Designing a minibinder against the bacterial toxin RelE

The target is RelE, the toxin of a bacterial toxin-antitoxin addiction module, and the sequence used here may be one domain of it. The site is largely helical, with neighbouring strands and loops, and it mixes aromatic and aliphatic side chains with charged ones, many of them basic.

Target sequence: MKQIRKLVFYKTYFFEFFERQEKKVKEKIDFGLYLLQYVNQLPGKYVGSTKEKNLFYLRIKQGSDIYRIFFCYDEDKIVVIMNGLTKKSQKIPENEIDKAISIKKQYFDEK

Starting binder, a helical protein of 85 residues: MTPEELVKLIKLAIGVGADALEELLKVAKEALEENGEEEDEDDEGEYEVYDEIFDALFEIANKQSKAYKENRPVKKLAEWLKQNQ

Every structure here is predicted, and every verdict on binding is computed from those structures rather than measured.

At the start, the binder's third helix lays Tyr50, Phe54 and Phe58 across a target surface that includes Phe31 and Tyr46. Its fifth helix sets Pro73, Val74 and Leu77 against the region around target Phe9 and Asp30, and its first and fourth helices add further contacts. Each design mutates the template, meaning the best binder so far, and is compared with it.

1. Q: What happens with glutamine in place of Asp43, in the third helix? A: Predicted binding is essentially unchanged, and the template stays. The aspartate only grazes target Lys45, and the glutamine finds no lasting partner, so this charge seems to contribute little. A salt bridge appears between binder Arg72 and target Asp30 without evident benefit.

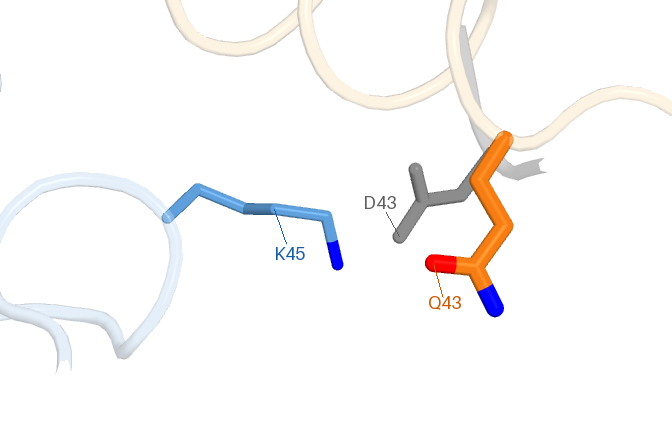
Glutamine in place of Asp43 near target Lys45, with the old side chain gray, the new one orange and the target blue. Throughout, dashed lines are the polar contacts of just the one model drawn; the description keeps to bonds found in a majority of the models.

2. Q: How does the third helix take glutamine in place of Asp51 and isoleucine in place of Phe54? A: Predicted affinity falls sharply, and neither mutation is kept. In the template, Asp51 forms salt bridges with target Arg59 and Lys61, while Phe54 nestles among target Phe31, Gly32, Tyr46 and Ile60. The mutant cannot be placed reliably on the target, so its contacts are unknown. Losing the charge pairs, the broad aromatic ring or both could be responsible.

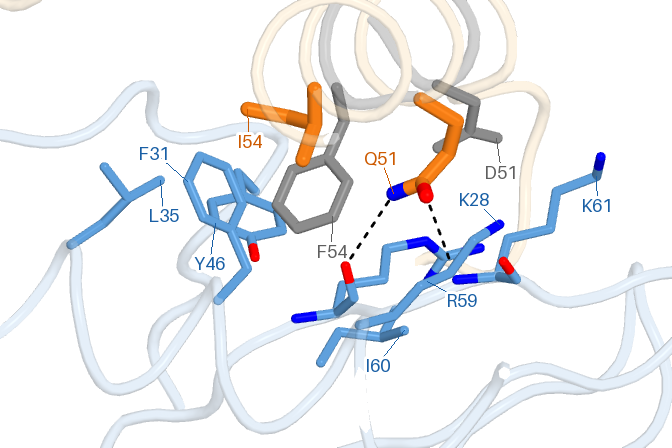
Isoleucine in place of Phe54 and glutamine in place of Asp51, with target Phe31, Tyr46, Arg59, Ile60 and Lys61.

3. Q: What about glutamate in place of Asp43? A: Predicted affinity stays about level, so the template is retained. The longer acid trades a glancing contact with target Lys45 for an equally faint one with target Gln90. Like the glutamine, it suggests that this position lies at the margin of the interface.

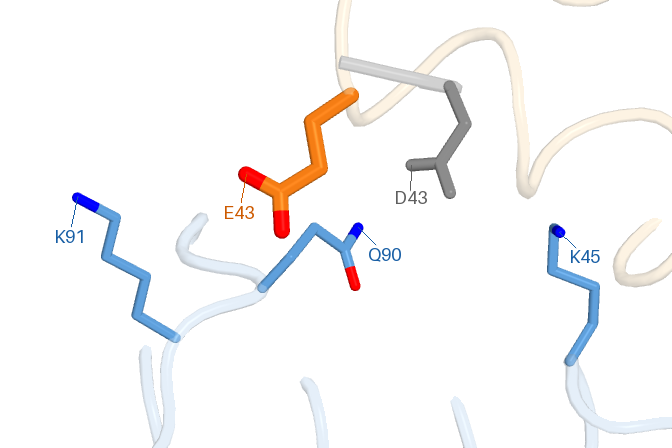
Glutamate in place of Asp43, with target Lys45, Gln90 and Lys91.

4. Q: What follows from glutamate in place of Tyr47, in the third helix, and leucine in place of Pro73, in the fifth? A: Predicted binding is reduced, and both are dropped. Glu47 gains a salt bridge to target Arg59 but lacks the tyrosine's contact with target Gln90. Leu73 keeps target Asp30 and Leu33 and reaches Phe9, while giving up Leu7, Tyr34 and Gln37. The binder shifts, its Glu46 loses a salt bridge to target Lys45, and its Val74 leaves target Phe9 and Phe14. These losses may outweigh the new charge pair, though neither mutation can be blamed alone.

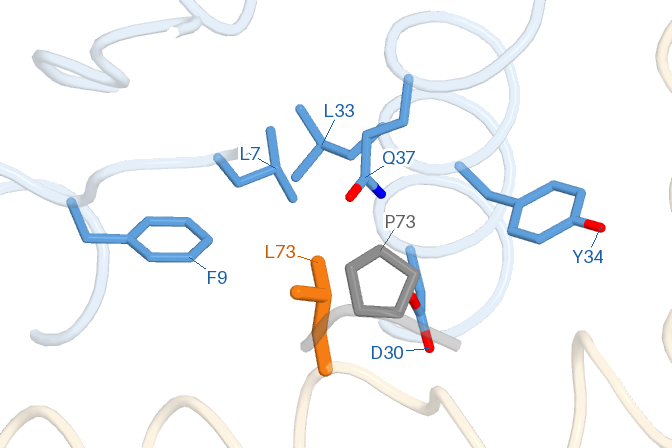
Leucine in place of Pro73, with target Leu7, Phe9, Asp30, Leu33, Tyr34 and Gln37.

5. Q: How does a design fare with valine in place of Ala61, in the third helix, and methionine in place of Asn71, in the fourth? A: It is less likely to bind, by the model, and is set aside. Val61 rests on target Phe31 as the alanine does, and Met71 leans on target Tyr38, which the asparagine only brushes. The binder also changes position. A branched valine may crowd Phe31, but the contacts do not establish the cause.

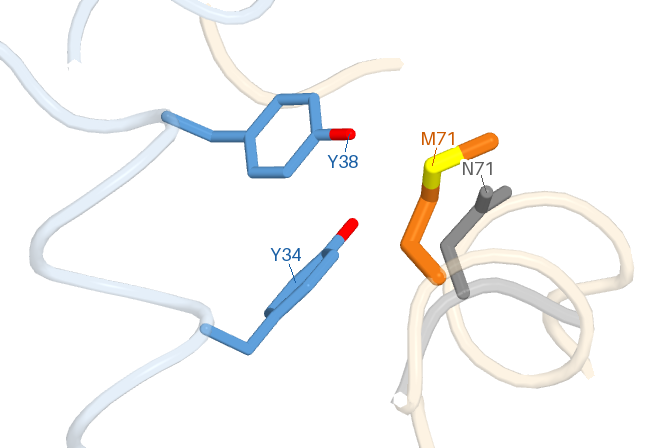
Methionine in place of Asn71, with target Tyr34 and Tyr38.

6. Q: What does histidine in place of Pro73 do by itself? A: Predicted affinity decreases, and the proline stays. Histidine touches target Leu7 and hydrogen-bonds to Gln37, but it loses target Asp30, Leu33 and Tyr34 as the binder shifts. The compact proline ring apparently fits this spot in a way that a new hydrogen bond cannot make up for.

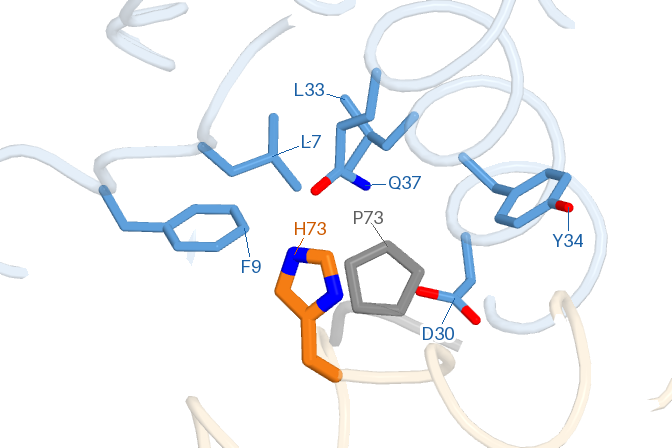
Histidine in place of Pro73, with target Leu7, Asp30, Leu33, Tyr34 and Gln37.

7. Q: What comes of methionine in place of Tyr68, in the fourth helix, with phenylalanine in place of Val74, in the fifth? A: Predicted affinity falls, leaving the template as it is. Met68 still lies against target Phe31 and Tyr34. Phe74 holds target Phe18 and Asp30 but loses the valine's contacts with Phe9 and Phe14, while binder Arg72 settles against target Asp30. The larger ring may fit the aromatic cluster poorly, although removing the tyrosine could also matter.

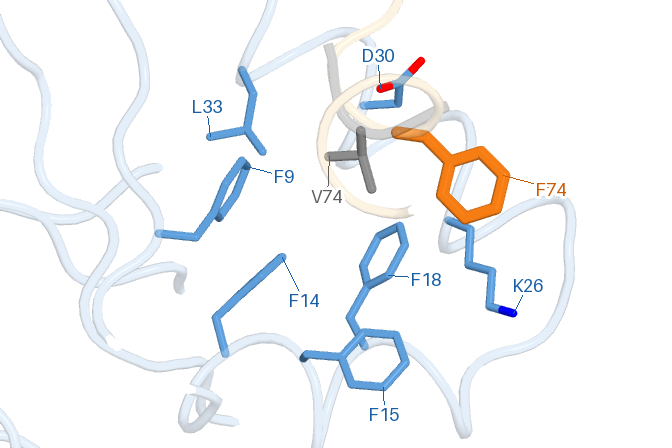
Phenylalanine in place of Val74, with target Phe9, Phe14, Phe15, Phe18 and Asp30.

8. Q: And glutamine in place of Glu22, in the second helix, with glutamate in place of Pro73? A: This pair reduces predicted binding and is discarded. Gln22 skims target Met1, where the original residue has no stable contact. Of the proline's partners on the target, Glu73 keeps only Leu7. An acid plausibly sits badly beside target Asp30 and Leu33, which makes position 73 the likelier cause, though it is not isolated here.

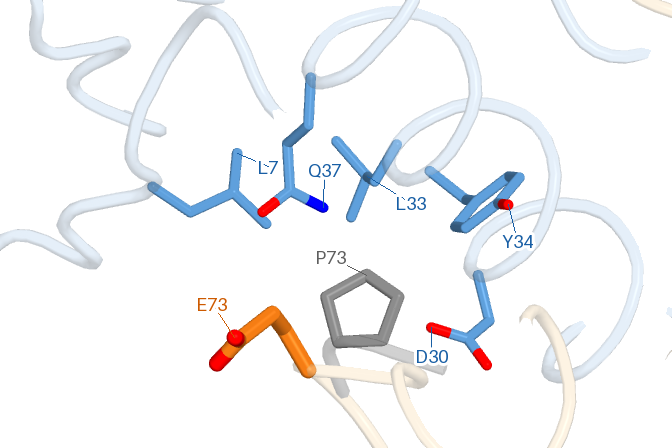
Glutamate in place of Pro73, with target Leu7, Asp30, Leu33, Tyr34 and Gln37.

9. Q: What is the effect of glutamate in place of Leu12, in the first helix? A: Predicted affinity rises, and this design becomes the template. Both side chains make only fleeting contact with target Met1. Elsewhere, binder Phe54 gains target Lys28, and binder Pro73 loses target Asp30. A charged residue may suit this peripheral position better than a greasy one, but the contacts offer no clear explanation.

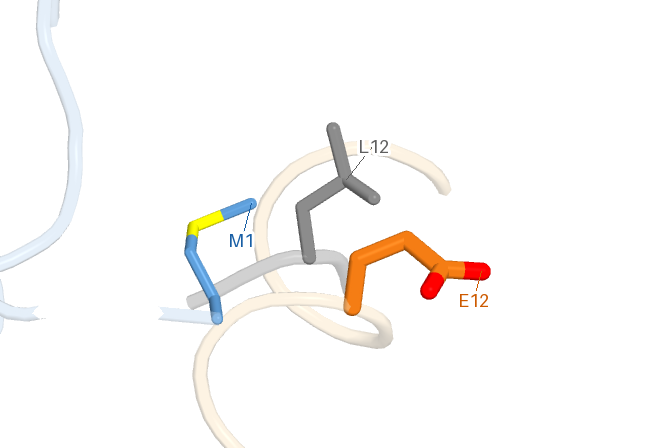
Glutamate in place of Leu12, with target Met1.

10. Q: What changes with phenylalanine in place of Leu6, in the first helix, and arginine in place of Glu59, in the third? A: Predicted binding is about the same, and neither is carried forward. Phe6 keeps target Pro43 and Tyr46 and adds Leu42, whereas Arg59 forfeits a salt bridge to target Lys24. Binder Asn71, Pro73 and Val74 gain some packing, and binder Tyr68 loses a hydrogen bond to the backbone of target Phe31. The gains and losses may cancel.

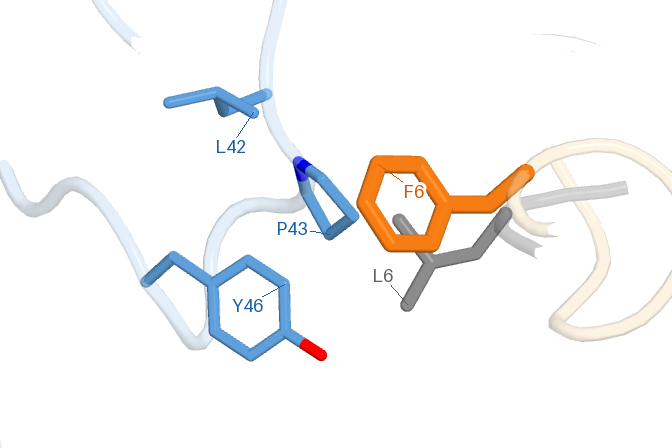
Phenylalanine in place of Leu6, with target Leu42, Pro43 and Tyr46.

11. Q: What if the third helix carries tyrosine in place of Asp55 and tryptophan in place of Phe58? A: By the model, the design is far less likely to bind, so it is rejected. Tyr55 touches target Lys28 but cannot form the aspartate's salt bridge. Trp58 retains target Glu27 and Phe31 while losing Lys24 and Lys28, and binder Tyr47 parts from target Gln90. Lost charge pairing and extra bulk on one helix face are both plausible causes.

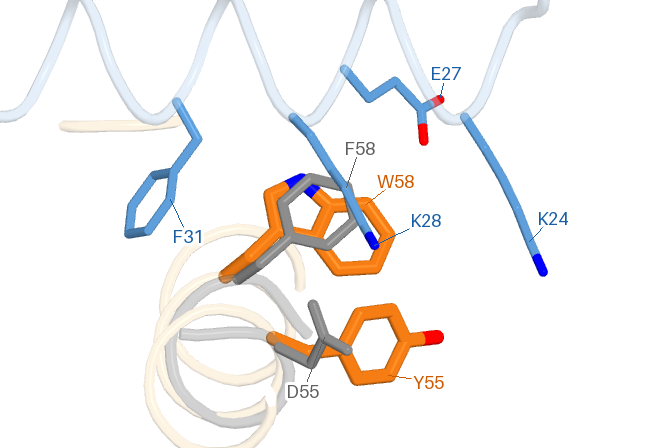
Tryptophan in place of Phe58 and tyrosine in place of Asp55, with target Lys24, Glu27, Lys28 and Phe31.

12. Q: How does tyrosine in place of Lys8, in the first helix, turn out? A: Predicted affinity decreases, and the lysine remains. Neither residue holds a contact with the target, yet the binder moves. Its Glu22 and Leu25 meet target Met1, its Leu6 leaves target Pro43 and Tyr46, and its Leu9 leaves target Val39. The effect looks indirect, perhaps through the seating of the first helix.

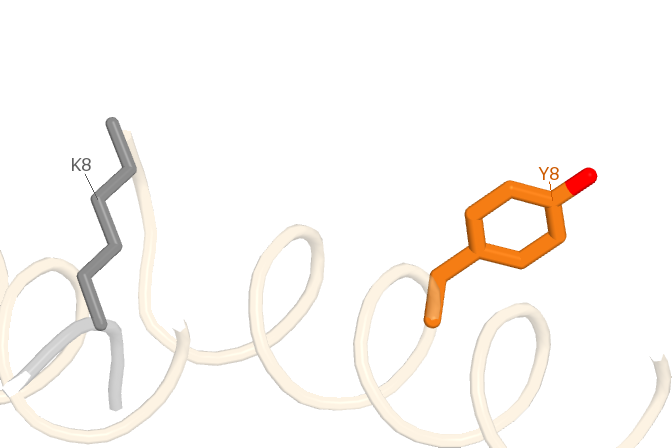
Tyrosine in place of Lys8, with the old binder laid onto the new pose and no target residue near enough to draw.

13. Q: What results from lysine in place of Ile53, in the third helix? A: Predicted binding is greatly reduced, and the isoleucine stays. Either residue just grazes target Tyr46. Although binder Val74 gains target Phe15, binder Leu6 loses target Pro43 and Tyr46, and binder Ile10 loses target Leu35. The isoleucine may brace the first helix from within the binder, a job poorly suited to a charged side chain.

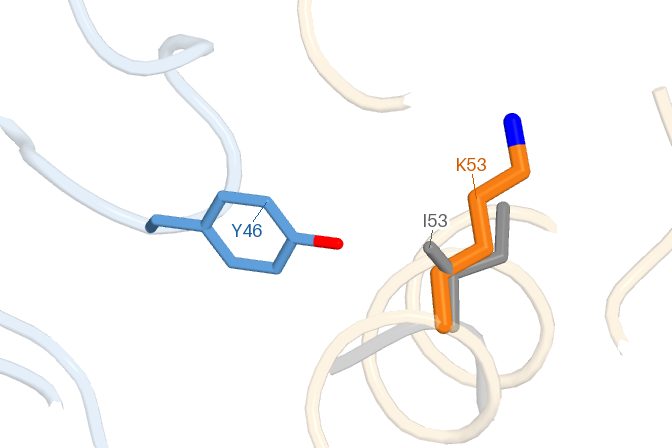
Lysine in place of Ile53, with target Tyr46.

14. Q: What about methionine in place of Ile14, in the first helix, with alanine in place of Leu57, in the third? A: Predicted affinity increases, and both join Glu12 in the template. Each position touches target Phe31 before and after, and binder Met1 now reaches target Pro43. A flexible methionine and a small alanine may share the space around Phe31 more comfortably, but their separate contributions are unknown.

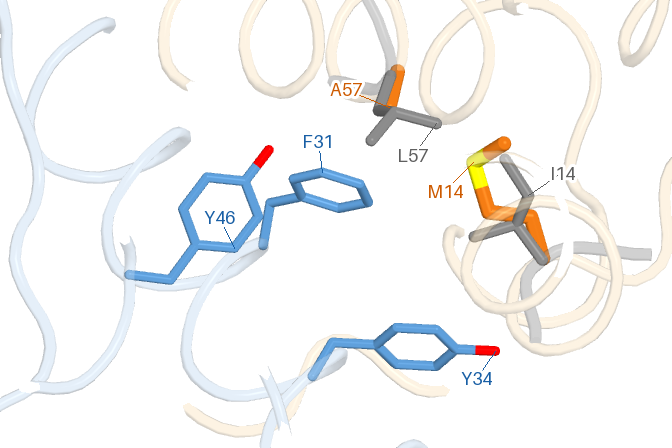
Methionine in place of Ile14 and alanine in place of Leu57, with target Phe31, Tyr34 and Tyr46.

15. Q: What happens with glutamate in place of Met1, at the binder's N-terminus, and tyrosine in place of Ala67, in the fourth helix? A: Predicted binding is improved, and the template takes both. Glu1 preserves the contact with target Pro43. Where the alanine scarcely reaches target Tyr34, Tyr67 lies against target Met1, Tyr34 and Tyr38 and hydrogen-bonds to Tyr38. Binder Phe54 also gains target Leu35. Covering the target's tyrosines is an appealing explanation, though the glutamate may contribute too.

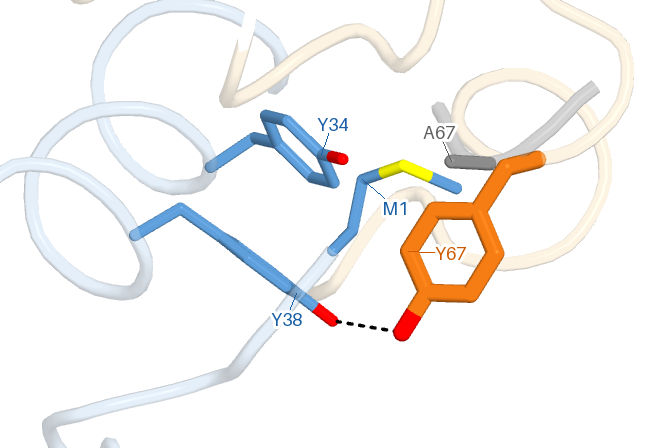
Tyrosine in place of Ala67, with target Met1, Tyr34 and Tyr38.

16. Q: How does the fifth helix take phenylalanine in place of Pro73 and methionine in place of Leu77? A: Predicted affinity falls steeply, and neither is adopted. Phe73 leaves target Leu7, Tyr34 and Gln37 for Phe9, Phe14, Phe15 and Phe18, while Met77 swaps target Phe9 for Phe18. Binder Val74 loses target Phe9 and Phe14, and binder Arg72 loses its salt bridge to target Asp30. The new ring seems to take over the valine's place, although the methionine's share cannot be separated.

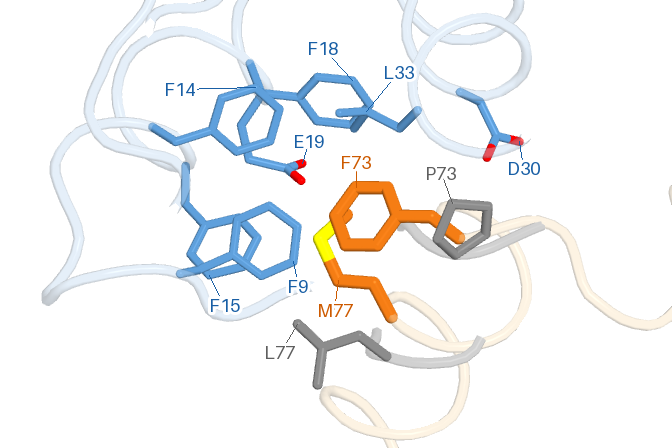
Phenylalanine in place of Pro73 and methionine in place of Leu77, with target Phe9, Phe14, Phe15, Phe18, Asp30 and Leu33.

The best binder overall is design 15, with a confidently modelled interface and a predicted affinity far above that of the start. It has glutamate in place of both Met1 and Leu12, methionine in place of Ile14, alanine in place of Leu57 and tyrosine in place of Ala67.

Final sequence: ETPEELVKLIKEAMGVGADALEELLKVAKEALEENGEEEDEDDEGEYEVYDEIFDAAFEIANKQSKYYKENRPVKKLAEWLKQNQ

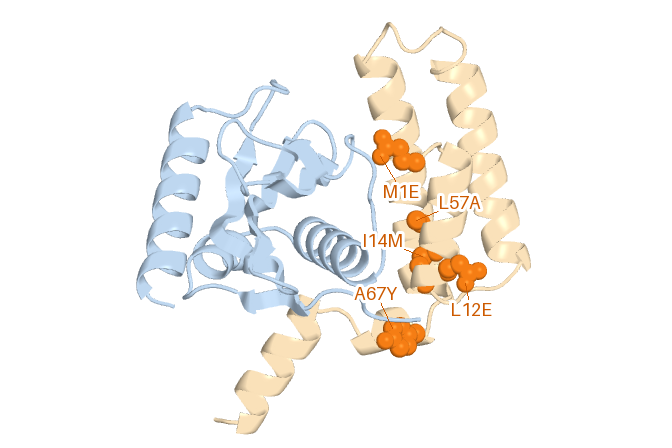
The whole final complex, with the target pale blue, the binder pale orange and side chains that differ from the start as orange spheres.

The predictions favor a binder that surrounds target Phe31 with nonpolar side chains: aromatic Phe54, Phe58 and Tyr68, small Ala57 and Ala61, and flexible Met14. Beside this core they favor acids facing the target's basic residues, with binder Glu46, Asp51 and Asp55 paired to target Lys45, Arg59 and Lys28, respectively. Binder Tyr67 covers target Tyr34 and Tyr38, while binder Leu6 and Tyr50 cover target Pro43 and Tyr46. In the fifth helix, the favored set is compact Pro73 against target Leu33 and Tyr34, with aliphatic Val74 and Leu77 on the target's phenylalanine cluster. At the binder's margins, position 43 tolerates glutamine or glutamate, and position 12 does better with glutamate than leucine.

The predictions argue against replacing binder Pro73, since every substitute tried loses target Tyr34 and belongs to a design with lower predicted affinity. They also disfavor removing the acid at binder position 51 or 55 while resizing the nearby phenylalanine. Even binder residues with little or no target contact deserve care: tyrosine at position 8 and lysine at position 53 each cost the first helix some of its modelled grip on the target.